The target is a PsbP-related protein from Brumimicrobium, and the sequence used here may represent a single domain of it.

Target sequence: MKNLTFTLSFLFLTTFSFTQEWKTLDEENYLIEYPENWEVNTSGAMNTQVILFSPIVSKEDLFRENVNYIIQDLSEYKVNLDQYVEASEKQVETLVVNGKILESERLENKNGTYHKLIYTGTQGLFDLQFMQYFFVKDNIAYVLTFTCEIDQVESYQKTGERILNSFLLK

Starting minibinder, 63 residues: MEETEEERREREEEQFEKLEEEYKKELEEMFEKLKNSGFSKEMVKLMYFALDDLVTSMYAYIR

Modelled complex:
């Protein structure tokens, strides 16, 4: 009697797959989500509501990818979303060094109508891509900006866009 | 390591203050250029807000 027993050993090839944990910043007037290893600054520096910074990965990393949220009071000018976006696009074309608009699109999300603007430019030592969401309600502009070095876009673009898409006006 | 947490915070605060001063100067210089651009006064002010929206690119130097 010969029992040929094949022991099928399942070699688990653990592919190293990191699941990024996300956190919520839940403020009185807004909510935004960010990767847990990103740094949060709510000090009001440079008139921002918040600045979110990518992790520092080395001493040679001179630019931190970031998201900021700014509120602009436009009450003196009675400005709508179209007018704000026109000004923003003219600013890119006029004042941003090597400014080039890549995408300009009117969209809807849970906050209502917004404008998505993607453009590139040079600031100091950096060649940068900017992704902006503009919301204008009652002459107040609510502006989210994800800023990334162009050569880091493949690494950070999805993360930056997810942060912007998580934004909720309360 | 060599630097205490309190010393690090003080250094970062000084860096932010200095960066904000330099940012404000740069923003004023760009605003003056914009006044000479031929755009209306209303457009110039809105373009100034659009420049201000880019403030966090200055934080790239905070270490």
């Amino acid at each position: 009697m010969k029992n040929l027993t094949f022991t099928l050993s399942f070699l688990f090839l653990t592919t190293f797959s990191f699941t990024q944990e996300w956190k919520t910043l839940d403020e009185e007037n807004y909510l935004i989500e960010y990767p847990e290893n990103w740094e949060v600054n709510t000090s009001g520096a440079m008139n921002t509501q918040v600045i979110l910074f990518s992790p520092i990965v080395s001493k040679e990393d001179l630019f931190r990818e970031n998201v900021n949220y700014i509120i602009q009071d436009l009450s003196e000018y009675k400005v709508n979303l179209d007018q704000y976006v026109e000004a923003s696009e003219k600013q890119v074309e006029t004042l941003v060094v090597n400014g080039k608009i890549l995408e300009s699109e009117r969209l809807e999300n849970k906050n209502g109508t917004y404008h998505k603007l993607i453009y590139t430019g040079t600031q100091g030592l950096f060649d940068l891509q900017f992704m902006q969401y503009f919301f204008v309600k009652d002459n107040i502009a609510y502006v989210l900006t994800f800023t990334c070095e162009i050569d880091q876009v493949e690494s950070y673009q999805k993360t930056g866009e997810r942060i912007l898409n998580s934004f909720l006006l309360k | 390591m060599e630097e205490t947490e309190e010393e690090r915070r003080e250094r970062e605060e000084e860096q932010f203050e200095k960066l904000e001063e330099e940012y404000k100067k740069e923003l004023e210089e760009m605003f003056e250029k914009l006044k000479n651009s031929g755009f209306s006064k209303e457009m110039v002010k809105l373009m100034y807000f659009a420049l201000d929206d880019l403030v966090t690119s200055m934080y790239a130097y905070i270490r």

The site on the target spans a helix bearing Tyr84, Ala87, Ser88 and Gln91, strands bearing Asn68, Gln72 and Phe130, and loop residues such as Met46. The binder meets it mainly through the second of its two helices. All structures and binding outcomes described here come from computation rather than experiment. Each mutant is made from, and compared with, the best design so far, and mutations always refer to the binder.

## Mutant 1: positions 30, 62 and 63

The mutations p.Met30Ile, p.Ile62Phe and p.Arg63Val are made together. Met30 grazes target Leu95, Ile62 grazes target Arg64, and Arg63 hydrogen-bonds to the backbone of target Asp61. The mutant shows reduced predicted binding. It cannot be placed reliably on the target, so the contacts offer no explanation.

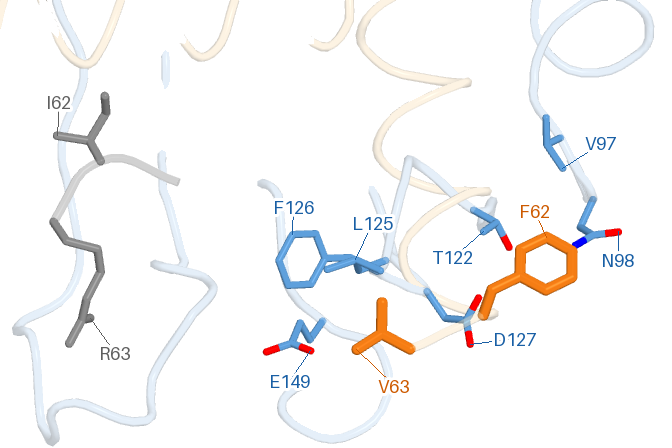
Mutations p.Arg63Val and p.Ile62Phe laid onto the earlier pose, with old side chains gray, new ones orange, and target residues including Leu125 and Phe126 blue. These views use one predicted model apiece and draw its polar contacts as dashes; only those that persist from model to model count as bonds in the text.

## Mutant 2: position 52

The mutation p.Asp52Asn neutralizes a side chain that hydrogen-bonds to target Gln72. Essentially no effect on affinity is expected, and the starting design is retained. Asn52 bonds to target Asn47 instead, suggesting that the negative charge is dispensable.

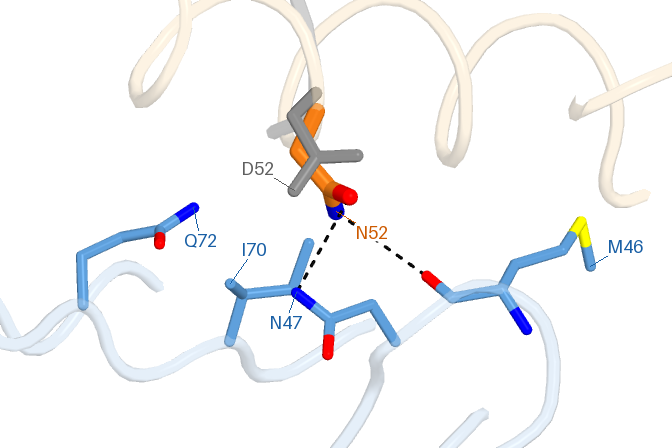
Mutation p.Asp52Asn with target Asn47 and Gln72.

## Mutant 3: positions 39 and 60

In p.Phe39Thr with p.Ala60Phe, two loop residues change: Phe39 rests against target Lys90, while Ala60 just reaches target Arg64. On this prediction, the pair would weaken binding. No dependable pose emerges, and the two effects cannot be separated.

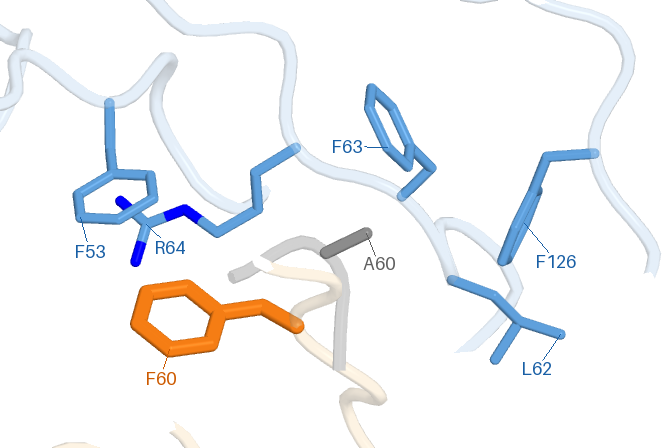
Mutation p.Ala60Phe with target Phe53, Phe63 and Arg64.

## Mutant 4: position 20

The mutation p.Glu20Leu replaces a first-helix glutamate that lies against target Met46 and hydrogen-bonds to its backbone. The mutant shows reduced modelled binding, and its placement is uncertain. A leucine side chain cannot accept a hydrogen bond, which may account for the loss.

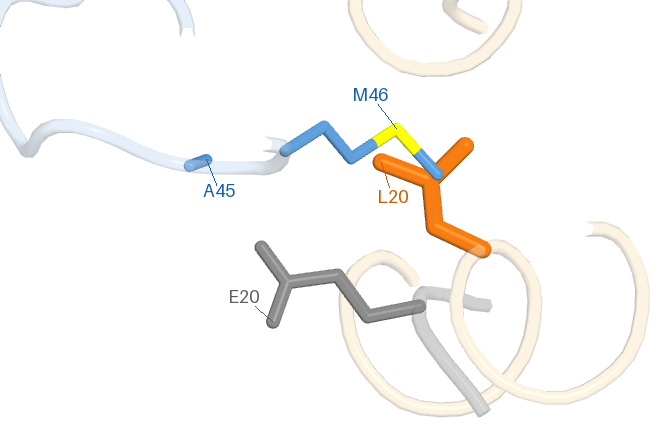
Mutation p.Glu20Leu laid onto the earlier pose, with target Ala45 and Met46.

## Mutant 5: positions 16 and 46

Here p.Phe16Leu accompanies p.Leu46Ile. Phe16 brushes target Asn41 and Ala45, and Leu46, in the second helix, contacts target Val79 and Ala87. The expected effect on affinity is beneficial, and both mutations are carried forward. Leu16 remains peripheral, whereas Ile46 adds target Tyr84 to the existing contacts. Its β-branched shape may suit this hydrophobic patch, although this mutant alone cannot assign the credit.

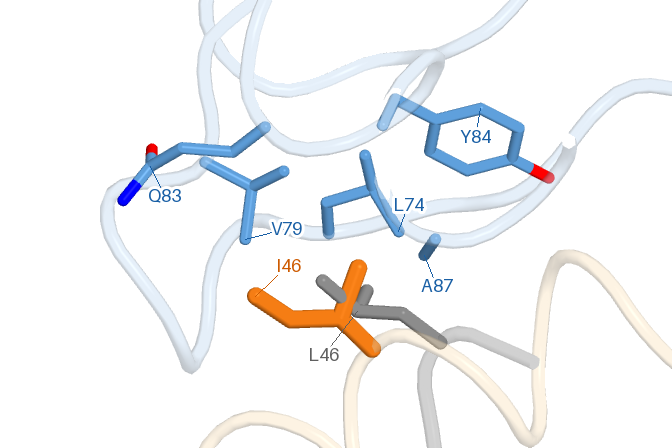
Mutation p.Leu46Ile with target Val79, Tyr84 and Ala87.

## Mutant 6: positions 46 and 52

The mutations are p.Ile46Tyr and p.Asp52Ser. Ile46 sits against target Val79, Tyr84 and Ala87, while Asp52 now hydrogen-bonds to target Asn47 and Gln72. As modelled, the pair would make binding weaker. Tyr46 bonds to target Gln83 but leaves Tyr84 and Ala87, and Ser52 keeps only target Gln72. The ring may be too large for the patch, though the serine could also contribute.

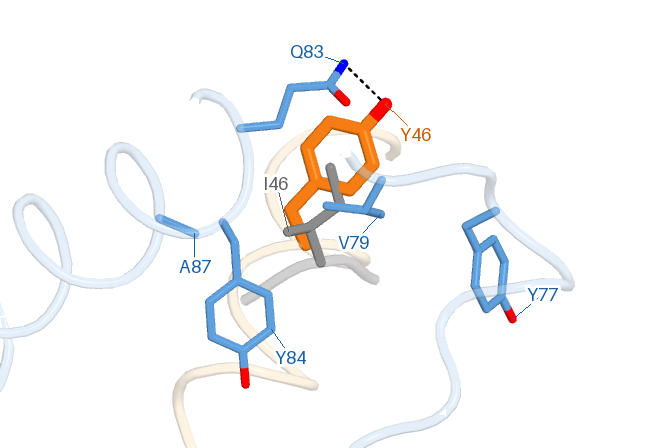
Mutation p.Ile46Tyr with target Val79, Gln83 and Tyr84.

## Mutant 7: positions 50 and 54

The mutations p.Ala50Gly and p.Leu54Met fall on successive turns of the second helix. Ala50 lies against target Tyr84 and Ser88, and Leu54 against target Val96 and Tyr119. The mutant shows greatly reduced predicted binding, without a reliable pose. Glycine may remove useful packing and loosen the helix, but its effect is not isolated.

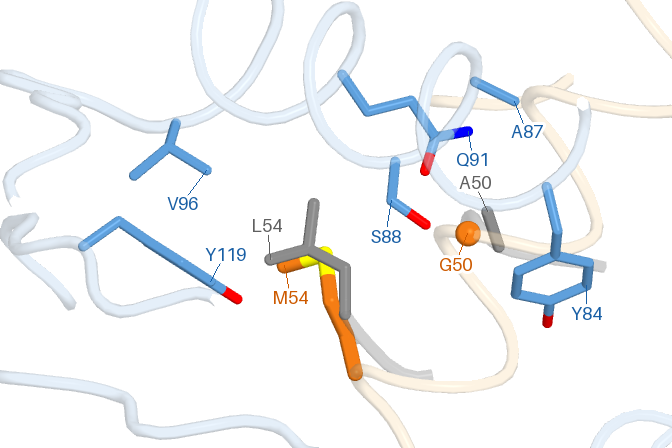
Mutations p.Leu54Met and p.Ala50Gly laid onto the earlier pose, with target Tyr84, Ser88, Val96 and Tyr119.

## Mutant 8: positions 23, 50 and 57

This mutant combines p.Tyr23Phe, p.Ala50Gly and p.Ser57Arg. Tyr23 touches target Met46, Ala50 meets the target helix, and Ser57 hydrogen-bonds to target Asn68 beside Phe130 and Thr145. The computed effect on affinity is strongly detrimental. The binder's position is unresolved; glycine is again a suspect, and arginine may crowd the space that serine occupied.

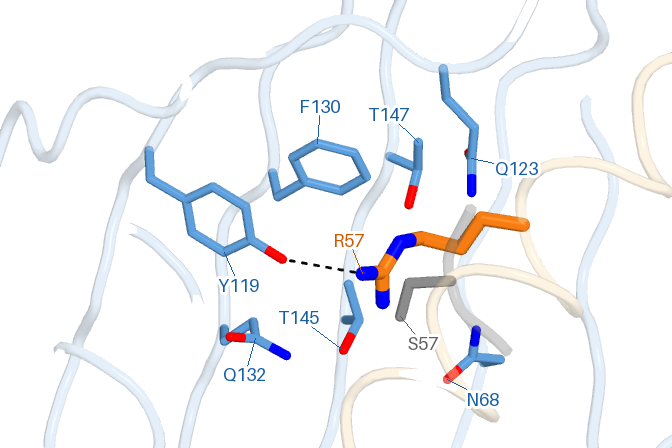
Mutation p.Ser57Arg with target Asn68, Phe130 and Thr145.

## Mutant 9: position 20

The mutation p.Glu20Asp shortens the acidic side chain bonded to the backbone of target Met46. On this prediction, it would strengthen binding, and it joins the best design so far. Asp20 preserves the bond and the packing, and binder Leu19 now also reaches target Met46. Unlike leucine, aspartate retains an acceptor, and its shorter reach may draw the helix closer.

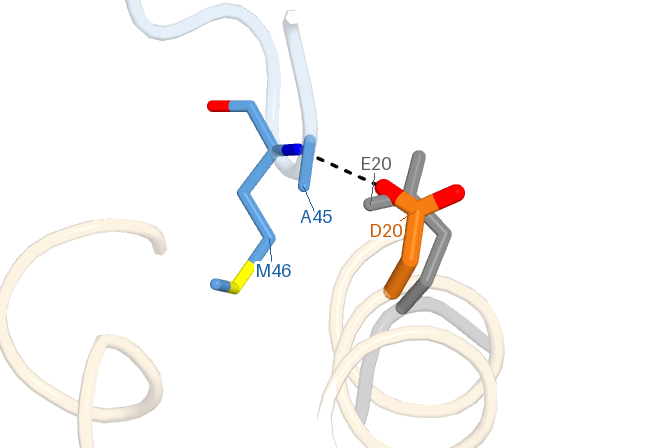
Mutation p.Glu20Asp with target Ala45 and Met46.

## Mutant 10: positions 47 and 63

Here p.Met47Thr is paired with p.Arg63Val. Met47 spans target Ala87, Lys90 and Gln91, and Arg63 now leans on target Leu62. The mutant shows sharply reduced computed binding. Thr47 retains only target Gln91, while Val63 shifts to target Ile56. Threonine is plausibly too short to cover the target helix, although either mutation could be responsible.

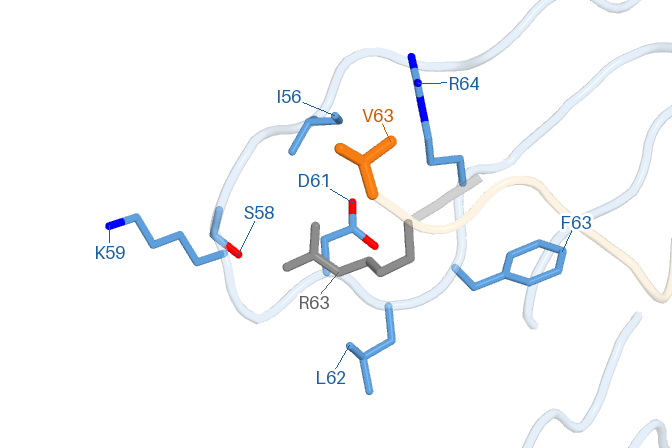
Mutation p.Arg63Val with target Ile56, Asp61 and Leu62.

## Mutant 11: positions 23 and 60

The mutations are p.Tyr23Arg and p.Ala60Leu. Tyr23 contacts target Met46, and Ala60 bonds through its backbone to target Asn66. The predicted effect on affinity is beneficial, and both are kept. Arg23 still meets target Met46, while Leu60 keeps the backbone bond and nestles among target Met46, Ile51, Asn66 and Asn68. Filling this partly hydrophobic space may outweigh the loss of binder Asp20's hydrogen bond, but neither mutation is tested alone.

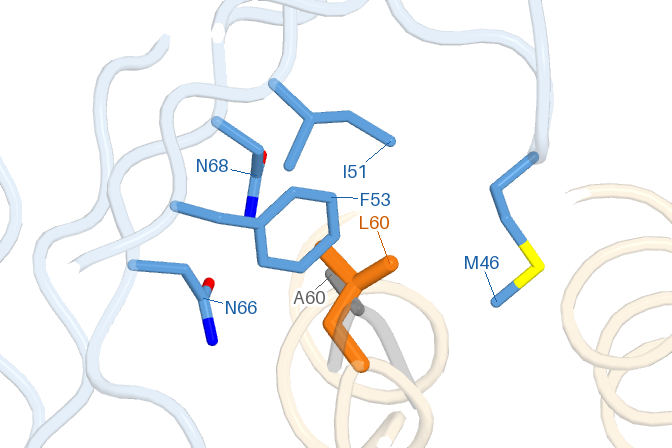
Mutation p.Ala60Leu with target Met46, Ile51, Asn66 and Asn68.

## Mutant 12: positions 8, 50 and 54

This mutant carries p.Arg8Phe, p.Ala50Ser and p.Leu54Tyr. Arg8 forms a salt bridge with target Glu39, close to the like-charged target Arg64. Ala50 contacts target Tyr84, Ala87 and Ser88, and Leu54 contacts target Gln91, Val96 and Tyr119. As computed, the combination would make binding much weaker. Without a trustworthy pose, crowding at the central helix and loss of the salt bridge remain conjectures.

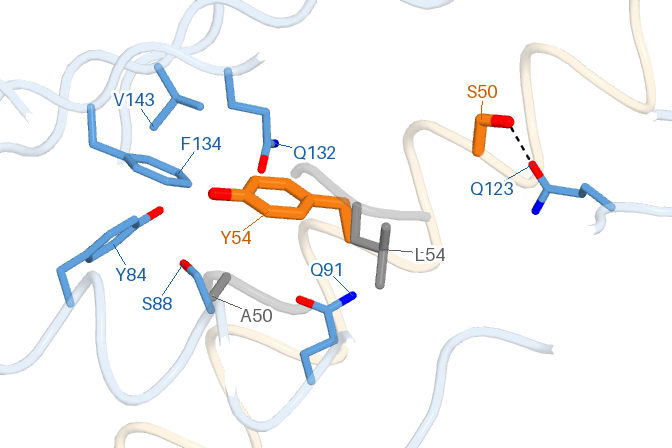
Mutations p.Leu54Tyr and p.Ala50Ser with target Tyr84, Ser88 and Gln91.

## Mutant 13: positions 47, 51 and 56

The mutations p.Met47Gln, p.Leu51Lys and p.Thr56Phe all lie in the second helix. Met47 covers target Ala87, Lys90 and Gln91, Leu51 meets target Gln91 and Leu95, and Thr56 touches target Ile70. The mutant shows greatly reduced predicted binding and no well-defined complex. Polar replacements may disrupt the helix's hydrophobic face, and phenylalanine may add too much bulk.

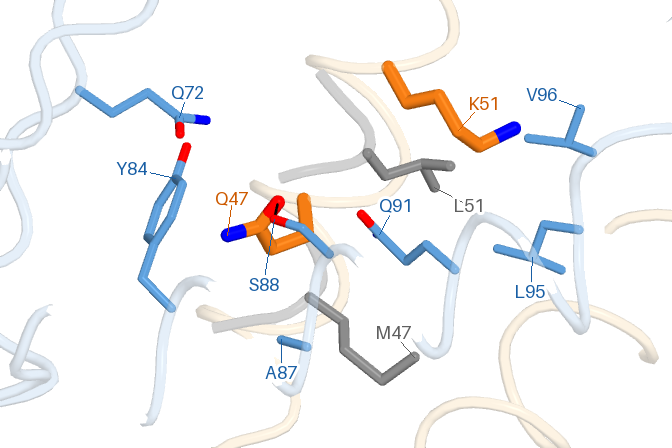
Mutations p.Met47Gln and p.Leu51Lys with target Ala87, Gln91 and Leu95.

## Mutant 14: position 46

The mutation p.Ile46Leu restores the starting residue where isoleucine now contacts target Val79, Gln83, Tyr84 and Ala87. The expected effect on affinity is detrimental. Leu46 keeps only target Val79 and Gln83. Because the side chains are isomers, shape is the likely cause, which supports a contribution from isoleucine in mutant 5.

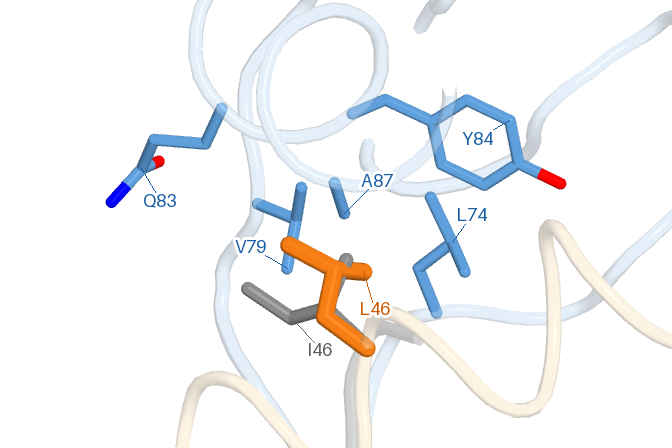
Mutation p.Ile46Leu with target Val79, Gln83, Tyr84 and Ala87.

## Mutant 15: position 49

The mutation p.Phe49Gln replaces a ring lying among target Gln72, Leu74, Tyr77 and Tyr84. On this prediction, it would weaken binding. Gln49 touches only target Leu74, probably because a flexible amide cannot cover this largely hydrophobic surface as the ring does.

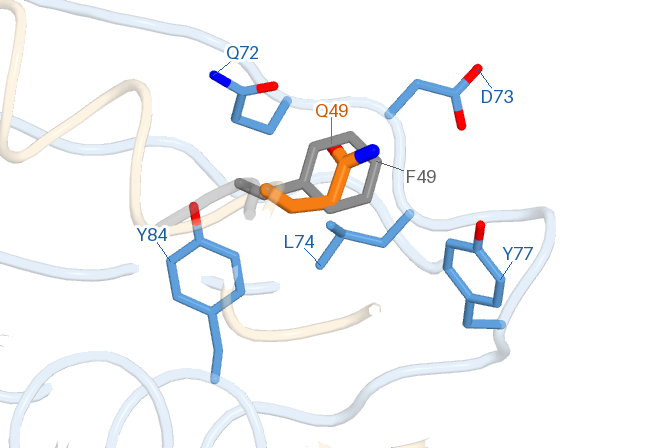
Mutation p.Phe49Gln with target Gln72, Leu74, Tyr77 and Tyr84.

## Mutant 16: positions 23 and 50

Here p.Arg23Asn accompanies p.Ala50Tyr. Arg23 rests on target Met46, and Ala50 on target Tyr84, Ala87 and Ser88. The mutant shows much reduced modelled binding. Asn23 scarcely reaches target Met46. Tyr50 gains hydrogen bonds to target Tyr119 and Gln132, but binder Phe49 loses its backbone bond to target Tyr84. The larger ring may displace the helix despite its added contacts, although the asparagine could share responsibility.

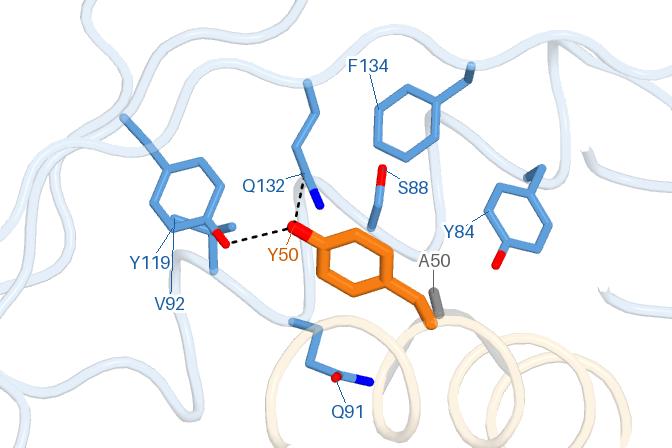
Mutation p.Ala50Tyr with target Tyr84, Tyr119 and Gln132.

## Mutant 17: position 53

The mutation p.Asp53Phe replaces a residue that hydrogen-bonds to target Gln72 and Tyr84 and touches target Val143. The computed effect on affinity is detrimental. The new ring contacts target Tyr84, Gln132, Phe134 and Val143, but the hydrogen bonds disappear and binder Phe49 loses its hold on target Tyr84. Extra hydrophobic contact apparently cannot replace this polar anchor.

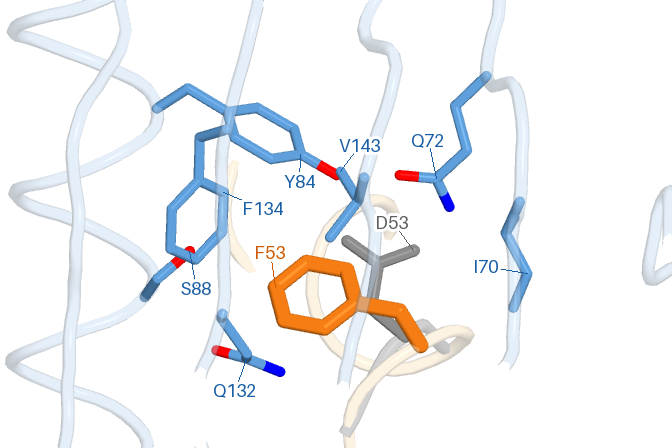
Mutation p.Asp53Phe with target Gln72, Tyr84, Phe134 and Val143.

## Mutant 18: positions 41, 52 and 62

This mutant combines p.Lys41Glu, p.Asp52Asn and p.Ile62Val. Lys41 has no persistent target contact, Asp52 hydrogen-bonds to target Gln72, and Ile62 now lies against target Phe53. On this prediction, the combination would make binding stronger, and all three mutations are kept. Glu41 still lacks a steady partner, Asn52 only skims target Ile70 and Gln72, and Val62 stays on target Phe53. Binder Arg9 gains a salt bridge with target Glu39, but contacts at the mutated positions do not explain the improvement.

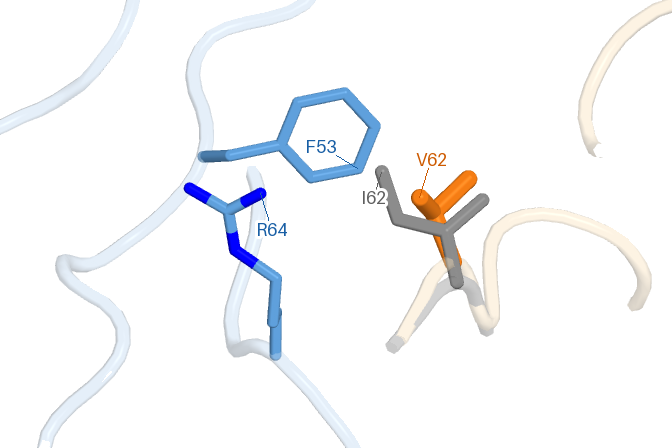
Mutation p.Ile62Val with target Phe53 and Arg64.

## The resulting design and the target's preferences

Mutant 18 is the best design overall, with a confidently modelled interface and much better predicted binding than the start. It carries p.Phe16Leu, p.Glu20Asp, p.Tyr23Arg, p.Lys41Glu, p.Leu46Ile, p.Asp52Asn, p.Ala60Leu and p.Ile62Val.

Final sequence: MEETEEERREREEEQLEKLDEERKKELEEMFEKLKNSGFSEEMVKIMYFALNDLVTSMYLYVR

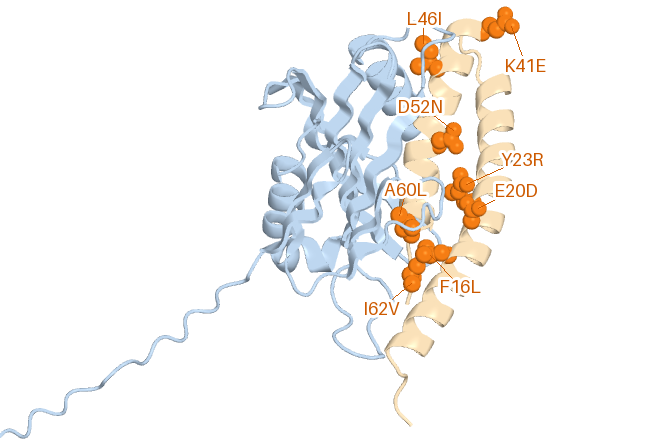
The final complex, with the target pale blue, the binder pale orange, and side chains that differ from the start as orange spheres.

The predictions favor an interface carried by the binder's second helix. Single mutations support β-branched Ile46 beside target Val79 and Ala87, aromatic Phe49 among target Leu74, Tyr77 and Tyr84, and hydrogen-bonding Asp53 facing target Gln72 and Tyr84. In the first helix, they support a short acidic residue at position 20 beside target Met46. Binder position 52 accepts either aspartate or asparagine.

Combined mutations suggest, less firmly, that the binder should keep small Ala50 against the target helix, hydrophobic Met47, Leu51 and Leu54 around it, small polar Ser57 near target Asn68, and aliphatic Leu60 beside target Ile51. The predictions disfavor leucine at binder positions 20 and 46, glutamine at 49, phenylalanine at 53, and every tested combination that replaces Ala50.